# Reading an antibody interface on a minimal CRISPR polymerase domain

The starting design was an antibody Fv set against a minimal CRISPR polymerase domain-containing protein from the Terrabacteria group, possibly just one domain of it. All structures and binding effects described here were computed, and none was measured.

Target sequence: MKKMYAFFDGDNIGSTIEILLTEGQIEKASNLSKNIQIALTEIEGFLKSKKGIEIIILGGDDILISYSSLEKEEALLEDVKSRFLKRTGNTMSCGVSENLSEAIWNLHLAKLYGKNMIKGIK

Starting design: VH: EVQLVESGGGLVQPGGSLRLSCAASGFTFKKSEMHWVRQAPGKGLEWVAYIVPEVNATSYADSVKGRFTISADTSKNTAYLQMNSLRAEDTAVYYCARIDVDPDIDNGLTLDYWGQGTLVTVSS VL: DIQMTQSPSSLSASVGDRVTITCRASQSIYFFLAWYQQKPGKAPKLLIYSASKLQSGVPSRFSGSRSGTDFTLTISSLQPEDFATYYCQQNKKLDGLTFGQGTKVEIK

Predicted structure:
């Protein structure tokens, strides 16, 4: 059984907050920050309901999980992205690999290819 | 054997231009991320720019945006740094370095190999 | 940008001493931190990646650890060849790598 890694990162979170603060929209920036925490809490519950998923990072706008096998891998990973989008209005990018460094690289590629996508699913 | 060889450094007047080269060998250049990092005399390391040759994606430090351009020629396994509108504060040793993205090697996407550097001196 | 604050800026120690260098990130970078050694006139050399993992060929007297946003490089028994400047570097954000200011280690 080969261990897989999936690394998610919120798209444009930092720039969205920076713009809101620059425009004096402090309450909207605070609400986005709160909604991110709500999204991560909901995603944590979703992932913990699945057998065989280990949560390695869950904080800020980042999620790193590992797993050995998943039925409907892509659908589960897209569900994580959808839950984040629903709460925050921002998309996530994701990188996947059996090698942690390559998963992080695939996340970097997802960002470079236009964000809001998963790289590394076979 | 991985090798990175910088060239093109020298003495230049403020407002002038130089083009640095980083000739690479011993790895798959197109499947890498190439960086320039500089070090002013007696100072620390400052990241300058990167390029991902496969997709021609680039990024720059704020201190050099609009003045420096990073590029790559995959047929020559070479990265370039075009430096325009040079200032005294650009005086530094310029290193090229790579991020190894080989899935069989886990170095945490770090700058695991560096060239020996090329000196750029901008004097008034 | 993620700022890396490194301390001390310099230190003096004797051969055999335990040396500790710290680095603090301005925000969470999890374990995405590297340590580099640079000797005078030479390019930097990777020592530690992912906060605590030893690069191939690096002596086991070097180690790294993390507590939240605080990172530590430790040399358990300083050797004469360890006279160098040490830098931390975050790579959580590959689009905007940042280095600490450096720590010069001098042999008494």
């Amino acid at each position: 059984m080969k261990k897989m890694y999936a690394f998610f990162d919120g798209d444009n979170i930092g720039s969205t907050i920076e713009i809101l603060l620059t425009e004096g929209q402090i309450e909207k920036a605070s609400n986005l920050s709160k909604n991110i925490q709500i999204a991560l809490t909901e995603i944590e519950g979703f992932l913990k309901s699945k057998k065989g998923i280990e949560i390695i990072i869950l904080g800020g706008d980042d999620i790193l999980i590992s797993y050995s096998s998943l039925e409907k891998e892509e659908a589960l990973l897209e569900d994580v992205k959808s839950r984040f989008l629903k709460r925050t209005g921002n998309t996530m990018s994701c990188g996947v690999s059996e090698n942690l460094s390559e998963a992080i690289w695939n996340l970097h590629l997802a960002k470079l290819y236009g964000k809001n996508m998963i790289k590394g699913i076979k | 054997e991985v090798q990175l060889v910088e060239s093109g450094g020298g003495l230049v007047q403020p407002g002038g231009s130089l083009r640095l080269s980083c000739a690479a060998s011993g790895f798959t250049f197109k499947k890498s991320e190439m960086h320039w990092v500089r070090q002013a005399p007696g100072k620390g390391l400052e990241w300058v720019a990167y390029i991902v040759p496969e997709v021609n994606a680039t990024s720059y430090a704020d201190s050099v945006k609009g003045r420096f351009t990073i590029s790559a020629d995959t047929s020559k396994n070479t990265a370039y740094l075009q430096m325009n509108s040079l200032r005294a504060e650009d005086t530094a040793v310029y290193y090229c370095a790579r991020i190894d993205v080989d899935p069989d090697i886990d170095n945490g996407l770090t700058l695991d190999y560096w060239g020996q550097g090329t000196l750029v001196t901008v004097s008034s | 940008d993620i700022q890396m604050t490194q301390s001390p800026s310099s230190l003096s120690a004797s051969v055999g001493d335990r040396v500790t260098i710290t680095c603090r990130a301005s925000q969470s970078i999890y374990f995405f931190l590297a340590w580099y050694q640079q000797k005078p006139g030479k390019a930097p050399k990777l020592l530690i990646y992912s906060a605590s993992k030893l690069q191939s060929g690096v002596p086991s007297r070097f180690s790294g650890s993390r507590s939240g946003t605080d990172f530590t490089l430790t040399i358990s028994s300083l050797q004469p060849e360890d006279f160098a400047t040490y830098y931390c570097q975050q790579n959580k954000k590959l689009d905007g790598l940042t280095f600490g200011q450096g720590t010069k280690v001098e042999i008494k």

The prefixes H: and L: mark the antibody's heavy and light chains, and unprefixed residues belong to the target. Numbering is sequential along each chain, not by an antibody scheme.

The heavy chain sat along a helical face of the target. H:Glu33, H:Val52, H:Val101 and H:Leu109 surrounded Trp105, while H:Val55 and H:Ala57 met Leu112. The light chain reached the strands, with its CDR-L1 aromatics against Phe7 and Ile57 and L:Lys92 salt-bridged to Asp62. Each round modified the best design so far, the incumbent, and was compared with it.

## CDR-H2 and CDR-L1

In round 1, H:A57Y was predicted to be severely damaging. H:Ala57, in CDR-H2, had rested against Leu112, and the tyrosine variant could not be placed reliably on the target. A spot that suited a methyl group may have lacked room for a ring.

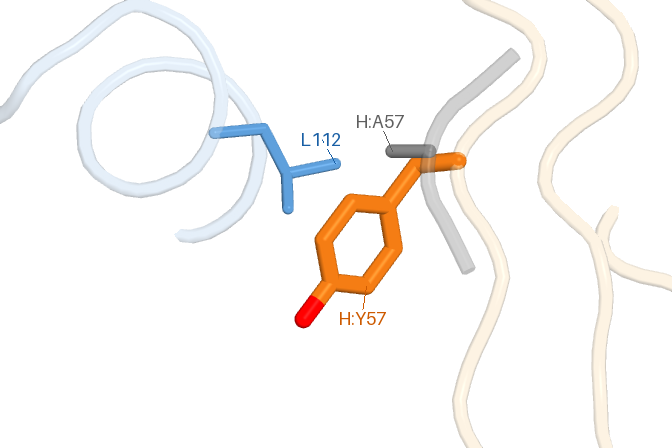
H:A57Y beside Leu112, with the old side chain gray, the new one orange and target residues blue. The close-ups each come from a single predicted structure, whose polar contacts are dashed; some don't hold up in repeat predictions, and the text doesn't count them.

Round 2 combined L:Y30K/F31V, which was also predicted to be very damaging. L:Tyr30 had lain against Ile57 and Asp62, hydrogen-bonding to Asp62 and the Gly59 backbone, while L:Phe31 touched Ile57, Leu64 and Leu100. No dependable pose emerged. Losing both rings plausibly removed too much packing surface, although neither substitution can be blamed individually.

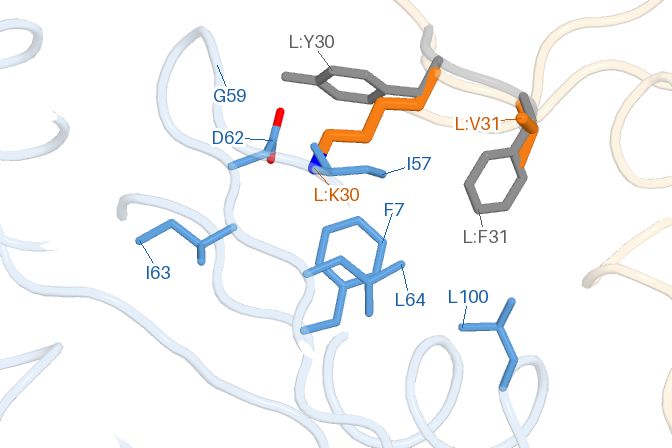
L:Y30K/F31V laid onto the earlier pose, near Phe7, Ile57, Gly59, Asp62, Leu64 and Leu100.

H:V55I, in round 3, was predicted to be advantageous and became the incumbent. Isoleucine kept valine's contacts with Leu112 and Tyr113, though H:Val52 lost touch with Leu112. The extra carbon may have filled this hydrophobic patch better while preserving the branched shape.

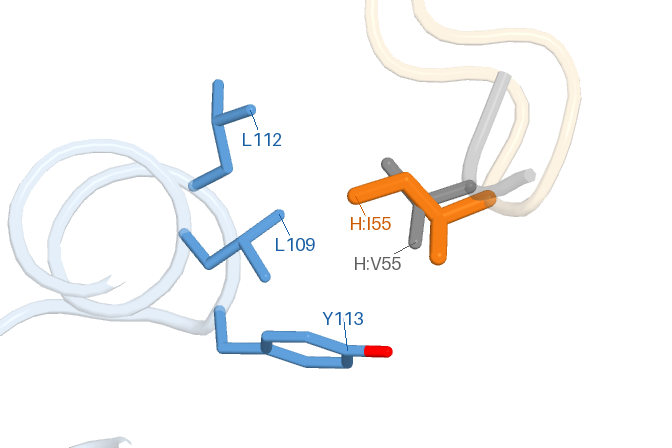
H:V55I with Leu109, Leu112 and Tyr113.

Round 4 brought L:F32E, predicted to be strongly damaging. L:Phe32 had bridged Phe7 on a strand and Ile104 on the helix, and with glutamate the binding pose became uncertain. These nonpolar partners probably offered nothing to repay stripping water from a carboxylate.

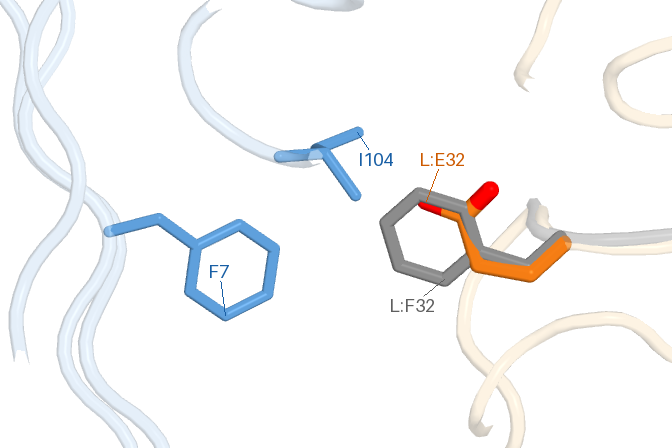
L:F32E laid onto the earlier pose, beside Phe7 and Ile104.

The substitution in round 5, H:Y50R, was predicted to be highly damaging. In the incumbent, this CDR-H2 tyrosine leaned on His108. The arginine variant had no trustworthy pose, suggesting that a flexible, charged chain was a poor stand-in for the ring.

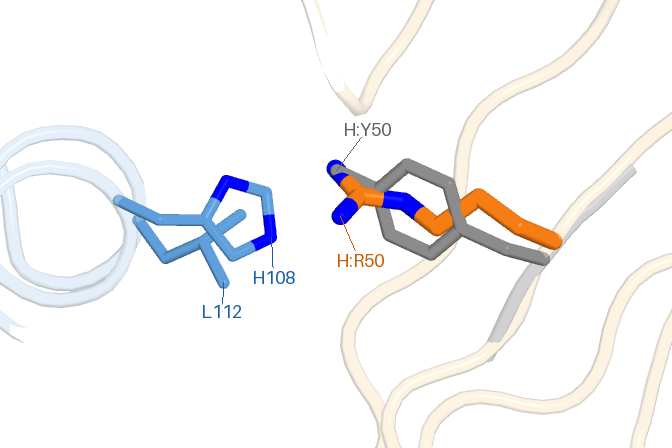
H:Y50R with His108 and Leu112.

## The light chain and CDR-H3 around Ile104 and Trp105

For round 6, L:F32I/L94I was predicted to be very damaging. L:Phe32 had contacted Phe7 and Ile104, and L:Leu94, in CDR-L3, had contacted Trp105 and His108. The variant did not settle convincingly on the target. Both positions stayed hydrophobic, so shape probably mattered at one or both.

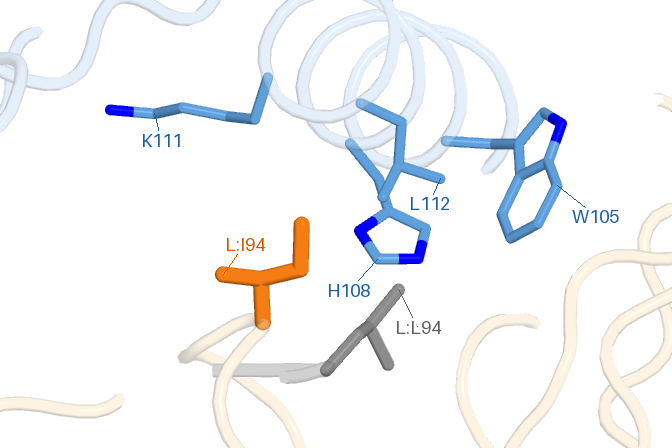
L:L94I laid onto the earlier pose, with Trp105, His108, Lys111 and Leu112.

Round 7 paired H:L109N/L:L94V and was predicted to be damaging, though less severely. H:Leu109, in CDR-H3, had covered Ile104 and Trp105, and L:Leu94 also bordered that tryptophan. The resulting pose was unreliable. Making one leucine polar and shortening the other may have weakened the nonpolar cover around Trp105, but their effects could not be separated.

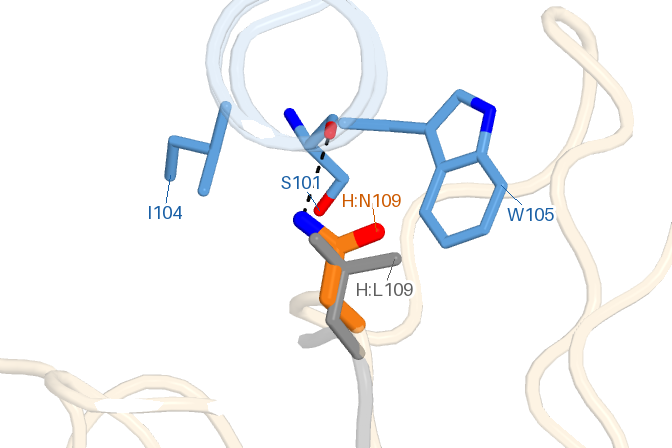
H:L109N with Ser101, Ile104 and Trp105.

L:F32Y, tried alone in round 8, was predicted to be severely damaging. Adding just a hydroxyl to the ring that met Phe7 and Ile104 left no credible pose. Together with the glutamate result, this suggested a snug, nonpolar site with little tolerance for polar atoms.

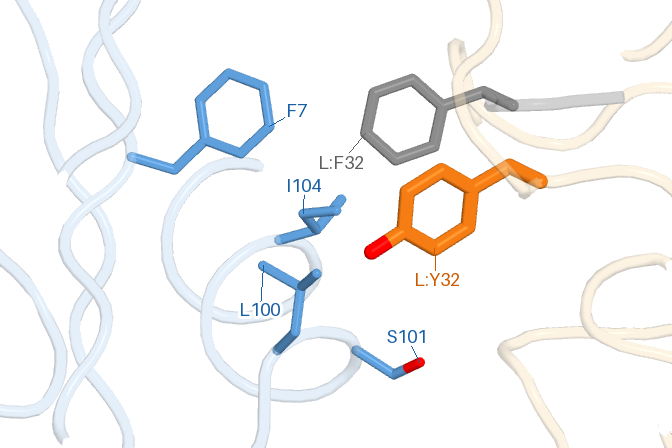
L:F32Y among Phe7, Leu100, Ser101 and Ile104.

## CDR-H3 and the neighborhood of His108

In round 9, H:D100P was predicted to be advantageous and was carried forward. Neither residue held a steady target contact, but nearby H:Asp106 gained a hydrogen bond to Asn99. Proline restricts the backbone, so it may have steadied CDR-H3 in a useful shape.

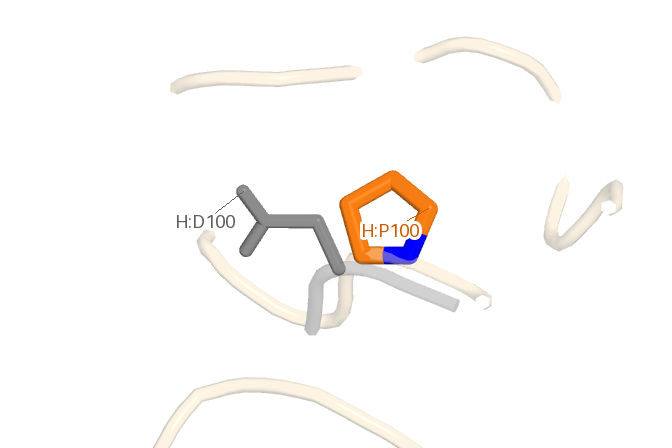
H:D100P, with no target residue close enough to be drawn.

Round 10 introduced H:E33T/L:K93D, which was predicted to be advantageous and gave a new incumbent. In CDR-H1, threonine kept glutamate's contact with Trp105 but lost its hydrogen bond to His108. H:Tyr50 switched from packing against His108 to hydrogen-bonding with it. Position L:93 had no stable target contact before or after. The gain could have come from the rearrangement at His108, the light-chain charge reversal, or both.

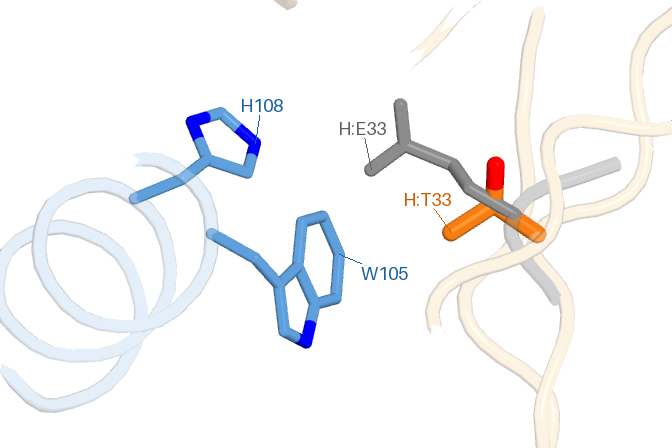
H:E33T with Trp105 and His108.

H:V101F followed in round 11 and was predicted to be strongly damaging. Phenylalanine touched Trp105 just as valine had, so the contacts alone did not explain the loss. The larger ring may have crowded the tryptophan or strained CDR-H3.

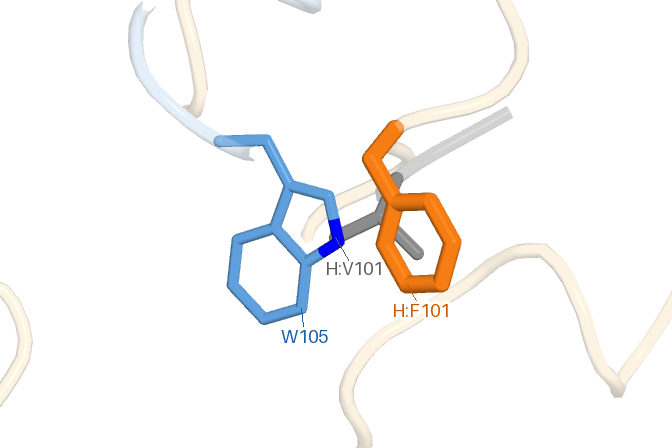
H:V101F beside Trp105.

## Along the helix from Tyr113 to Glu102

Round 12 made the reversal H:I55V, predicted to be highly damaging. Valine retained Tyr113 but no longer reached Leu112, and H:Asp106 lost its bond to Asn99. Valine had touched Leu112 in the starting design, so its reach apparently depended on its surroundings. Both comparisons nevertheless favored isoleucine.

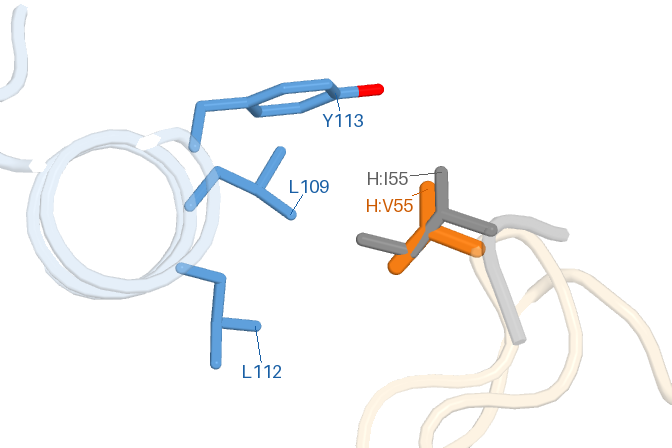
H:I55V with Leu109, Leu112 and Tyr113.

In round 13, H:P103Q/L:L94M was predicted to be very damaging. H:Pro103 had rested on Glu102, whereas glutamine made a backbone hydrogen bond to Asn99. Methionine kept His108 but lost Trp105, and the bond from H:Asp106 to Asn99 disappeared. H:Gly108 and H:Leu109 gained contact with Ser101, as did L:Phe31 with Leu64, without rescuing the design. A looser CDR-H3 or poorer cover of Trp105 could have been responsible.

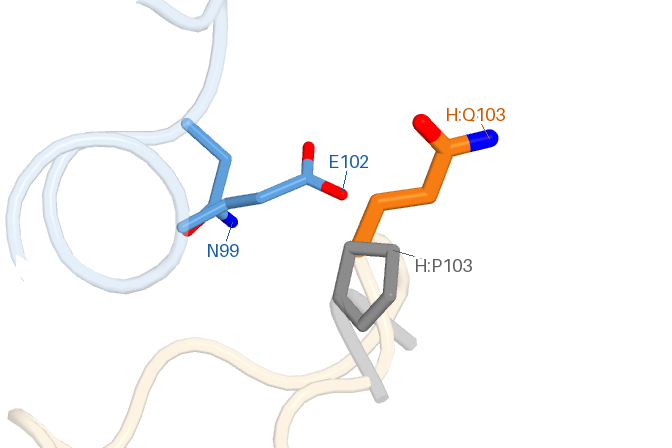
H:P103Q with Asn99 and Glu102.

L:L94N, in round 14, was predicted to be severely damaging. Leucine had packed against Trp105 and His108, and the asparagine variant lacked a reliable pose. An amide of similar shape probably could not replace that nonpolar surface. This was the only variant to isolate the position, although the paired ones were also consistent with a preference for leucine.

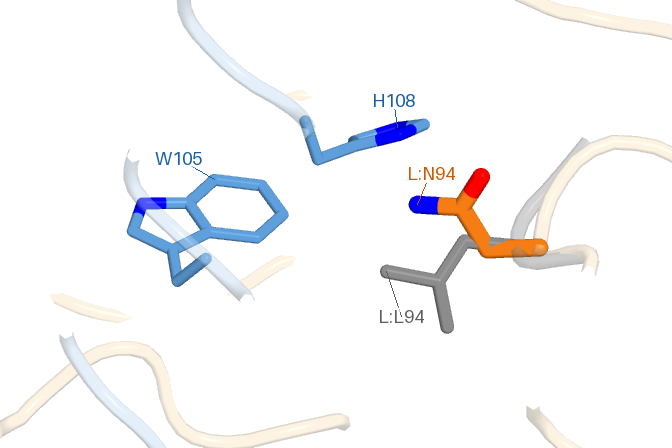
L:L94N laid onto the earlier pose, with Trp105 and His108.

## The complete interface

The best design overall came from round 10 and carried H:E33T/V55I/D100P and L:K93D. It was predicted to be far better than the start, with a confidently modelled interface.

Final design: VH: EVQLVESGGGLVQPGGSLRLSCAASGFTFKKSTMHWVRQAPGKGLEWVAYIVPEINATSYADSVKGRFTISADTSKNTAYLQMNSLRAEDTAVYYCARIPVDPDIDNGLTLDYWGQGTLVTVSS VL: DIQMTQSPSSLSASVGDRVTITCRASQSIYFFLAWYQQKPGKAPKLLIYSASKLQSGVPSRFSGSRSGTDFTLTISSLQPEDFATYYCQQNKDLDGLTFGQGTKVEIK

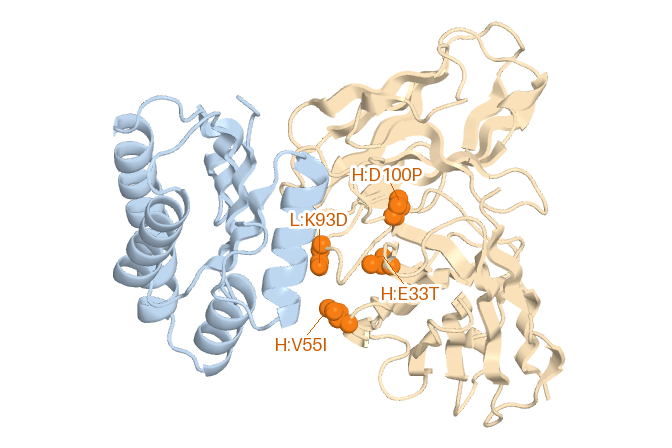
The whole final complex, with the target pale blue, the binder pale orange and side chains differing from the start as orange spheres.

## What the target wants

The predictions favored a close, mostly nonpolar fit along the helix. Trp105 was enclosed by H:Thr33, H:Val52, H:Val101, H:Leu109 and L:Leu94, while Leu112 and Tyr113 were best served by isoleucine at H:55, with a small alanine at H:57. They also favored phenylalanine at L:32, between Phe7 and Ile104, and keeping the aromatic pair L:Tyr30 and L:Phe31.

Polar contacts complemented this packing: H:Tyr50 with His108, H:Asp106 with Asn99 and Ser101, and L:Tyr30 and L:Lys92 with Asp62. Proline was preferred at H:100, despite making no steady contact itself.

The predictions argued against bulky rings at H:57 and H:101, arginine at H:50, polar groups at L:32 and L:94, and shortening H:Ile55. Even a single added hydroxyl or missing carbon could carry a large predicted cost.